A nanobody on the strand and helix face of a PqqD-family chaperone

The surface covered here is a mostly greasy patch on a small bacterial protein, the PqqD-family chaperone of lasso peptide biosynthesis from Actinomycetes. Strand residues Ile8, Ala10, Ala17 and Leu19 form its apolar part. Beside them runs a second strand stretch, Gly24 to Leu29, which includes Tyr26 and Trp27. Met21 sits in a loop, and Glu74 lies on a nearby helix.

Target sequence: MRLRDGVIAAETEYGTALLDMDSGKYWNLNPTGALVLRGLLEGATTAEIAGSLTEEYPVPAEEAERDVRELQEELAAAGLLIEREPSGRRRSS

The binder is a nanobody, numbered sequentially along the chain shown rather than by an antibody scheme.

Starting binder sequence: QVQLQESGGGLVQAGGSLRLSCAASAAIFSFNVMGWYRQAPGKERAAAAAAFIGGVTAAADSVKGRFTISRDNAKNTVYLQMNSLKPEDTAVYYCAAWVEGGSGPGYWGQGTQVTVSS

Modelled complex:
């Protein structure tokens, strides 16, 4: 997964902020959300990210996996996060 | 009143430069993101550049490489350096502060006109 062109991420005191320059929308992710986003951008699987969550936070494994999928779906529905394309083609808007 | 105050707009020839300033109250300057929108004739207002309190900056693709945004925390001021100006950069430029919630900026300046002649 990767951020859509025009979406910018920055570290904040309490997690990660996302700004969509095209829509003007602004989002804050808390520390667990920031961990999930980092894993998604690094190409980790849902299970790998959920494992990282259970290592750092007191959450059940099943809940962690659901939280990862839900956040990924929410960010994609908001237009912030998209699938990586295979090598050889890039689009700009 | 909590206010954003723009300055530095005006008339400039193509290829020229301008620097816009936005002085903010301490309350507004504490927001994570401040920046500039612009509204060209017949267009919707669009984000031009943004600066996060932690130092990350961004510019829209149409101005990338020509516009540079910066923050001066000591002066509660955000700057927009505009170089290599083109007639299509003609717009009202607004200082803005983004408020969390995905609805766009919650605070706006009055706007300053930038006119680029060919």
């Amino acid at each position: 997964m990767r951020l859509r062109d025009g979406v910018i991420a920055a570290e904040t005191e309490y997690g990660t902020a996302l700004l969509d320059m095209d829509s003007g929308k602004y989002w804050n992710l808390n520390p667990t959300g920031a961990l999930v986003l980092r894993g998604l951008l690094e190409g980790a699987t849902t299970a790998e990210i959920a494992g990282s969550l259970t290592e750092e936070y007191p959450v059940p494994a099943e809940e962690a996996e659901r939280d990862v999928r839900e956040l990924q779906e929410e960010l994609a529905a908001a237009g912030l996060l998209i699938e990586r394309e295979p090598s050889g083609r890039r689009r700009s808007s | 009143q909590v206010q954003l105050q723009e300055s530095g707009g005006g008339l400039v020839q193509a290829g020229g430069s301008l620097r816009l300033s936005c002085a903010a109250s301490a309350a507004i300057f504490s927001f994570n993101v401040m920046g500039w929108y612009r509204q060209a004739p017949g267009k919707e207002r669009a984000a031009a550049a943004a600066a996060f309190i932690g130092g990350v900056t961004a510019a829209a693709d149409s101005v990338k490489g020509r516009f540079t945004i910066s923050r001066d925390n000591a002066k509660n001021t955000v700057y927009l350096q505009m170089n290599s100006l083109k007639p299509e950069d003609t717009a009202v430029y607004y200082c803005a502060a983004w408020v969390e919630g995905g609805s766009g900026p919650g605070y706006w300046g009055q706007g300053t006109q930038v006119t680029v002649s060919s």

In the starting model, Phe52 of CDR2 covers the apolar patch, with Val56 on Ala10 and Ala58 on Ile8. Trp98 of CDR3 lies on Leu19 and Tyr26, and its side chain hydrogen-bonds to the backbone of Gly24. Asn32 of CDR1 hydrogen-bonds to Tyr26, which Val33 and Glu100 also contact. Ala47, in the framework, touches Met21. Structures and outcomes alike are computed, and no experiment has yet tested any of them. Each design below alters the template, meaning the best design so far.

1. With phenylalanine 52 changed to alanine, the binder may well bind the target less avidly, by prediction. In the template, the binder's Phe52 packs against the target's Ile8, Ala10, Ala17 and Leu19. The model finds no dependable placement for the variant. Alanine is probably too small to cover that greasy patch. The template stays as it was.

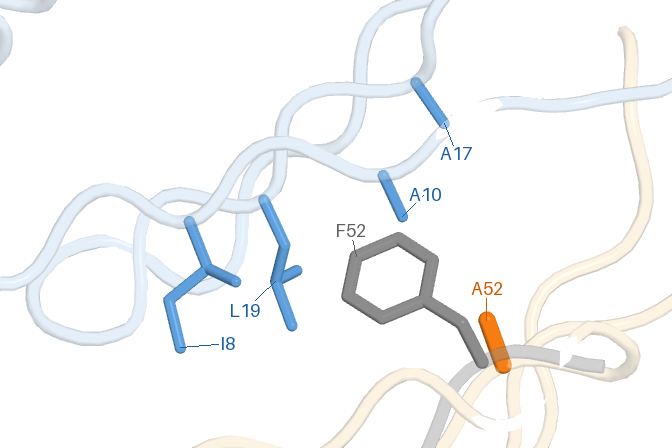
Close-up of phenylalanine 52 to alanine, laid onto the earlier design's pose, with the old side chain gray, the new one orange and target residues Ile8, Ala10, Ala17 and Leu19 blue. The close-ups each come from a single predicted structure, whose polar contacts are dashed; a bond that most other predictions lack is treated as absent in the text.

2. Should the binder carry valine 56 to tyrosine and glutamate 100 to arginine together, its predicted affinity for the target will fall. Val56 rests on the target's Ala10, and Glu100 reaches Tyr26 and Asn28. With both replaced, neither new side chain can be placed with confidence. A bulky ring at 56 and a reversed charge at 100 are both plausible causes, and this design cannot separate them. Neither change is kept.

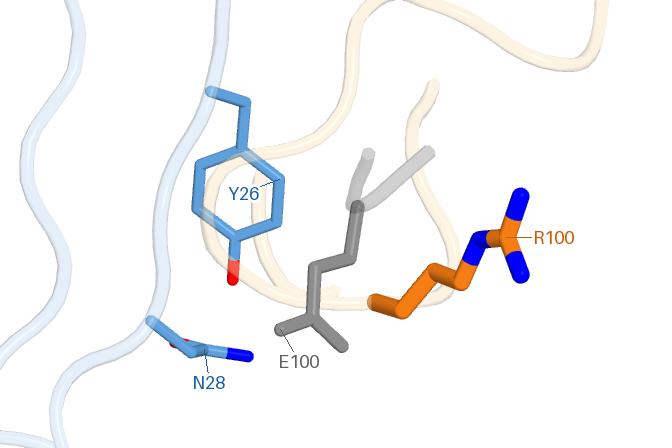
Close-up of glutamate 100 to arginine, laid onto the earlier design's pose, with target residues Tyr26 and Asn28.

3. Against the target, the glycine 101 to arginine variant is predicted to perform far better than the template. Gly101, in CDR3, only grazes Tyr26. Arg101 packs on the target's Trp27 and forms a salt bridge with Glu74. Ser103 gains a backbone-to-backbone hydrogen bond with Tyr26, and Ala58 now reaches Met21, while Ala47 loses its contact with Met21 and Glu100 its packing on Tyr26. The likeliest reason for the gain is the pairing of opposite charges. Arg101 joins the template.

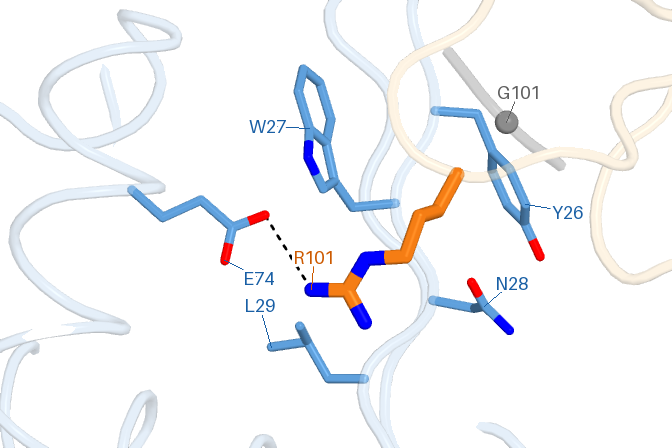
Close-up of glycine 101 to arginine, with target residues Tyr26, Trp27, Asn28, Leu29 and Glu74.

4. The combined change of alanine 59 to phenylalanine and tryptophan 98 to isoleucine is predicted to hurt binding badly. Ala59 sits at the edge, just meeting Met21. Trp98 does much more: it packs on Leu19 and Tyr26, and its side chain hydrogen-bonds to the backbone of Gly24. Isoleucine cannot form that hydrogen bond, which may explain part of the loss, but the added bulk at 59 could also contribute. The variant's pose is unreliable, and the template is unchanged.

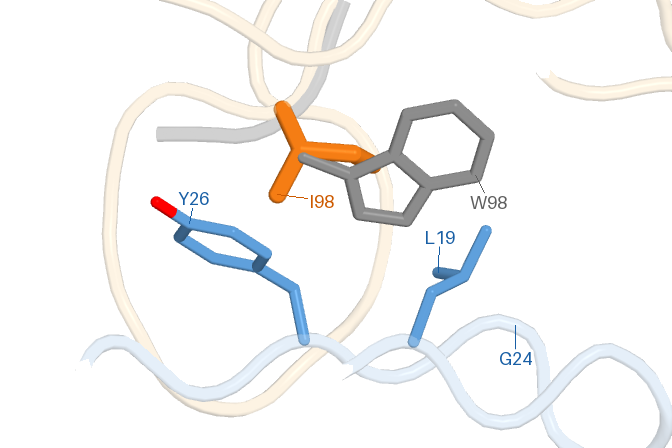
Close-up of tryptophan 98 to isoleucine, laid onto the earlier design's pose, with target residues Leu19, Gly24 and Tyr26.

5. Glycine 102 to arginine on the binder: predicted binding is far down versus the template. Gly102 is next to the productive Arg101, and its backbone hydrogen-bonds to the backbone of the target's Tyr26. Once arginine replaces it, the modelled interface can no longer be trusted. A large side chain probably does not fit where the two backbones run so close. Gly102 remains.

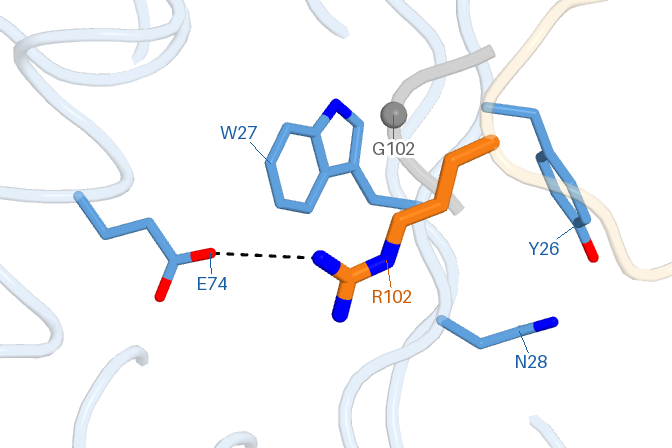
Close-up of glycine 102 to arginine, with target residues Tyr26, Trp27, Asn28 and Glu74.

6. The glycine 104 to tyrosine variant is likely to bind the target far less avidly than the template, according to the model. Gly104, further along CDR3, lightly touches the target's Gly24 and Lys25. No credible arrangement emerges with tyrosine there. The site probably has little room for a large ring. Gly104 is retained.

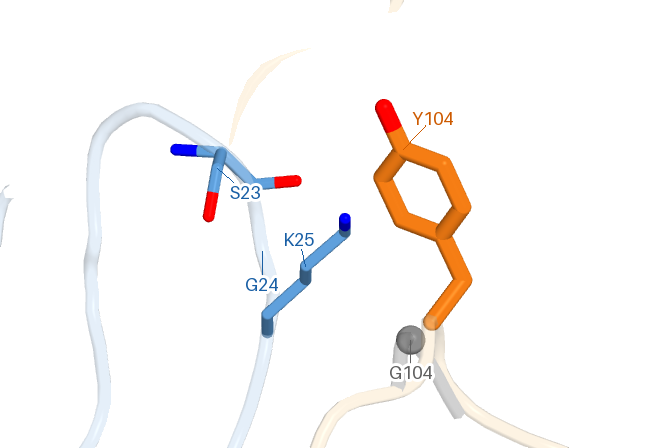
Close-up of glycine 104 to tyrosine, with target residues Ser23, Gly24 and Lys25.

7. With phenylalanine 52 changed to leucine and glutamate 100 to aspartate, the binder may well bind the target far less avidly, by prediction. Phe52 still covers Ile8, Ala10, Ala17 and Leu19, whereas Glu100 now has only a glancing contact with Tyr26. The pair leaves the model without a settled pose. Losing the aromatic ring at 52 is a reasonable suspect, but the two changes are not separated here. Both are dropped.

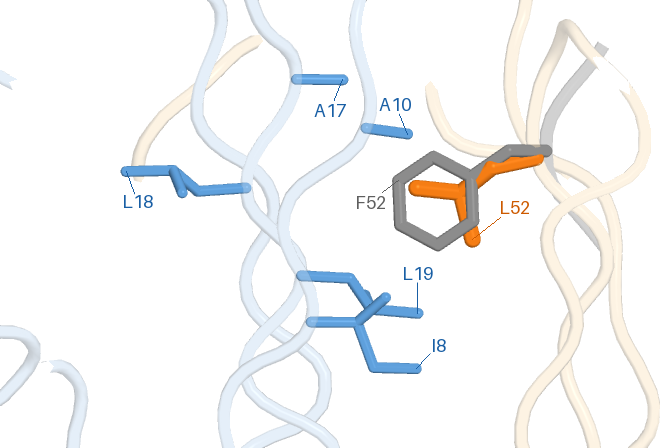
Close-up of phenylalanine 52 to leucine, with target residues Ile8, Ala10, Ala17, Leu18 and Leu19.

8. Should the binder carry glycine 104 to methionine, its predicted affinity for the target will fall. This time the contacts can be read: Met104 packs on the target's Gly24, and the side chain of the binder's Tyr37 gains a hydrogen bond to that residue's backbone. On contacts alone this looks like an improvement, so they do not explain the result. Gly104 stays in the template.

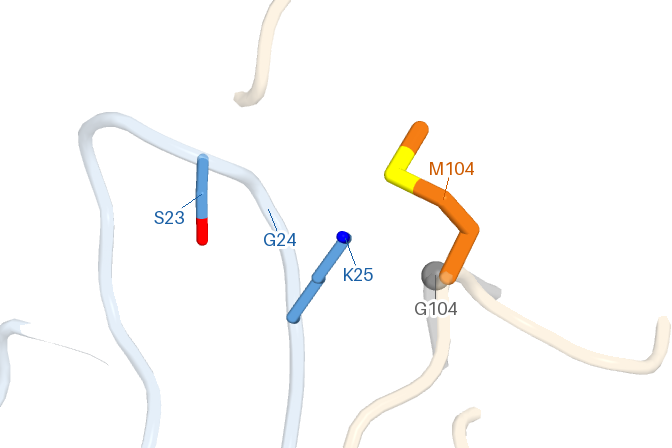
Close-up of glycine 104 to methionine, with target residues Ser23, Gly24 and Lys25.

9. Against the target, the glycine 102 to alanine variant is predicted to perform far worse than the template. Alanine adds only a methyl group, and its backbone could in principle still hydrogen-bond to Tyr26, yet the model loses confidence in the complex. Like arginine at this position, it suggests that the loop needs glycine's lack of a side chain, or the freedom that comes with it. Gly102 is kept.

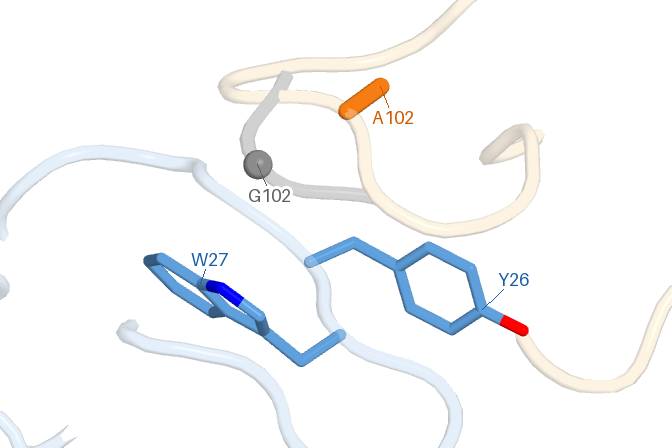
Close-up of glycine 102 to alanine, laid onto the earlier design's pose, with target residues Tyr26 and Trp27.

10. The glycine 104 to asparagine change is predicted to hurt binding severely. Gly104 has only light contact with Gly24 and Lys25, and the polar replacement yields no placement worth interpreting. Since tyrosine and methionine also fare worse here, the common factor may be the presence of any sizeable side chain, not its polarity. The template carries on with Gly104.

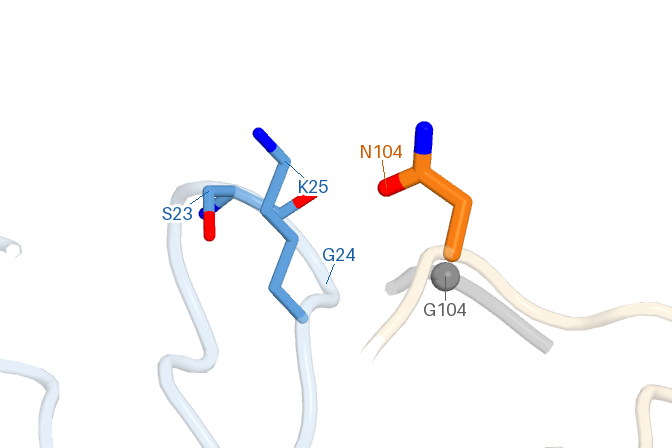
Close-up of glycine 104 to asparagine, with target residues Ser23, Gly24 and Lys25.

11. Phenylalanine 52 to leucine on the binder, now by itself: predicted binding is far down versus the template. This shows that the leucine is damaging without any help from a change at 100. Leucine is greasy too, but it probably cannot replace the broad aromatic ring over Ile8, Ala10, Ala17 and Leu19. The new pose is again uncertain, and Phe52 stays.

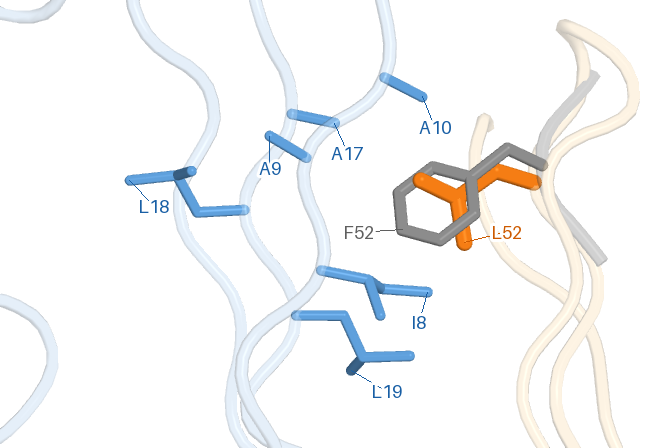
Close-up of phenylalanine 52 to leucine, with target residues Ile8, Ala9, Ala10, Ala17, Leu18 and Leu19.

12. The serine 103 to arginine variant is likely to bind the target more avidly than the template, the model suggests. The backbone hydrogen bond between position 103 and the target's Tyr26 survives the change. The new contact arises nearby, where the side chain of Arg101 now also hydrogen-bonds to the backbone of Asn28. That extra bond may account for the gain, as the Arg103 side chain shows no listed contact of its own. Arg103 enters the template.

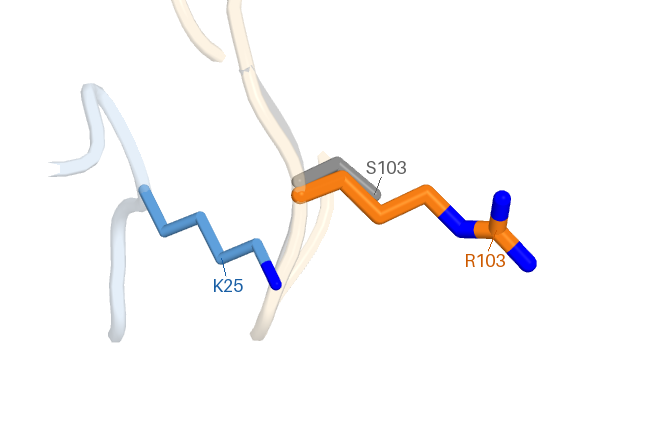
Close-up of serine 103 to arginine, with target residue Lys25.

13. With arginine 103 changed to isoleucine, the binder may well bind the target far less avidly, by prediction. Isoleucine has a backbone that could make the same bond to Tyr26, but the modelled complex becomes untrustworthy. Serine and arginine are both polar and both keep that bond, so a greasy side chain may simply suit this position poorly. Arg103 is retained.

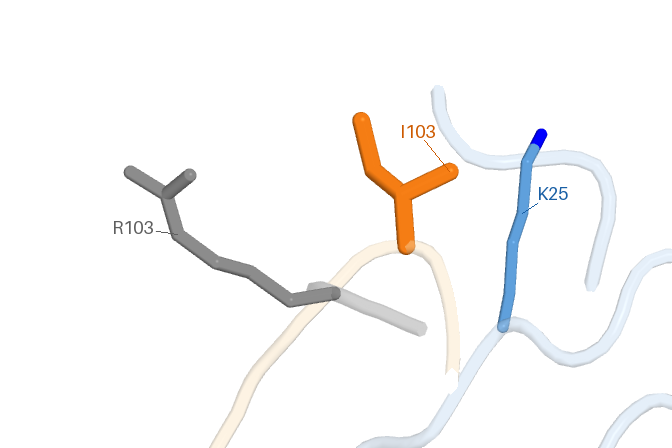
Close-up of arginine 103 to isoleucine, with target residue Lys25.

14. Should the binder carry arginine 101 to leucine, its predicted affinity for the target will fall sharply. Arg101 packs on Trp27, hydrogen-bonds to the backbone of Asn28 and pairs with the negative charge of Glu74. Leucine could still offer greasy contact, but it can make neither the hydrogen bond nor the salt bridge, which is the probable reason for the loss. Its pose is not reliable, and Arg101 stays.

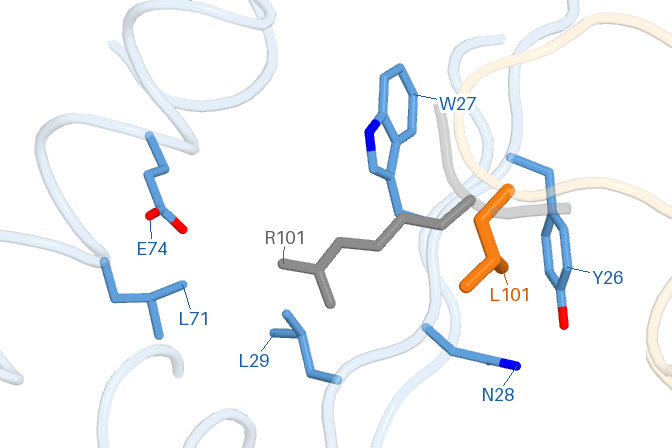
Close-up of arginine 101 to leucine, with target residues Tyr26, Trp27, Asn28, Leu29, Leu71 and Glu74.

15. Against the target, the variant with valine 99 to phenylalanine and glutamate 100 to tyrosine is predicted to perform better than the template. Both old side chains brush Tyr26 only lightly, and so do both new ones. The contacts therefore leave the gain unexplained, and nothing shows which change matters more. Phe99 and Tyr100 go into the template together.

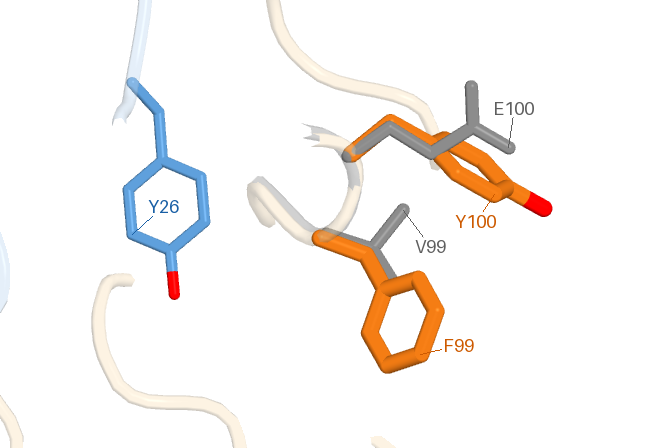
Close-up of valine 99 to phenylalanine and glutamate 100 to tyrosine, with target residue Tyr26.

16. The asparagine 32 to serine change is predicted to hurt binding greatly. Asn32 in CDR1 packs on the target's Thr12, Ala17 and Tyr26, and hydrogen-bonds to Tyr26. Serine is polar as well but shorter, so it probably cannot maintain both the packing and the bond. The model gives no firm position for it, and Asn32 stays.

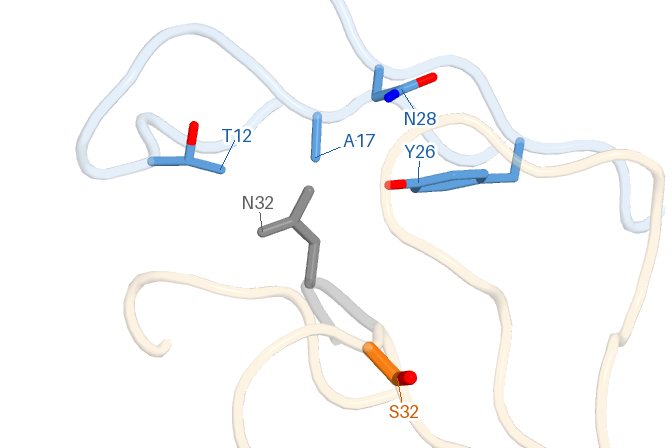
Close-up of asparagine 32 to serine, laid onto the earlier design's pose, with target residues Thr12, Ala17, Tyr26 and Asn28.

17. Alanine 58 to threonine on the binder: predicted binding is far down versus the template. Ala58 sits against Ile8 and Met21, two greasy target residues. Threonine is larger and brings a hydroxyl group, and either property may be unwelcome there. No convincing pose results, and Ala58 is kept.

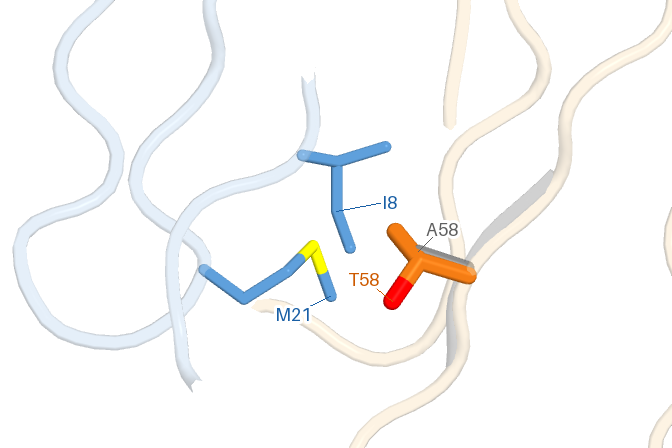
Close-up of alanine 58 to threonine, laid onto the earlier design's pose, with target residues Ile8 and Met21.

The best design overall is therefore the template from design 15, which carries Phe99, Tyr100, Arg101 and Arg103. It is predicted to bind far better than the starting nanobody, through a confidently modelled interface.

Final binder sequence: QVQLQESGGGLVQAGGSLRLSCAASAAIFSFNVMGWYRQAPGKERAAAAAAFIGGVTAAADSVKGRFTISRDNAKNTVYLQMNSLKPEDTAVYYCAAWFYRGRGPGYWGQGTQVTVSS

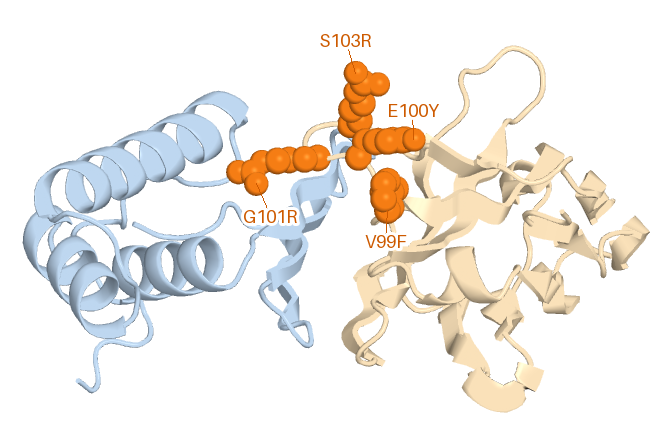
The whole final complex, with the target pale blue, the binder pale orange and the side chains that differ from the start shown as orange spheres.

What this target wants, as far as the predictions go, is a greasy core with a charged anchor beside it. Over Ile8, Ala10, Ala17 and Leu19 they favor phenylalanine at 52, since both alanine and leucine lose out. They favor a small, apolar alanine at 58, facing Ile8 and Met21, and asparagine at 32, where serine falls short beside Tyr26. Trp98 looks valuable for its packing and its bond to Gly24, although its only replacement came with a second change.

The clearest gain comes from arginine at 101, which can pair with Glu74 while lying on Trp27; leucine there forfeits the advantage. At 103 the predictions favor arginine over serine, and isoleucine is best avoided. Glycine is favored at 102 and 104, where every side chain tried is predicted to weaken binding. Phenylalanine at 99 and tyrosine at 100 help as a pair, for reasons the contacts do not reveal. Tyrosine at 56 remains an open question, because it was tried only alongside arginine at 100.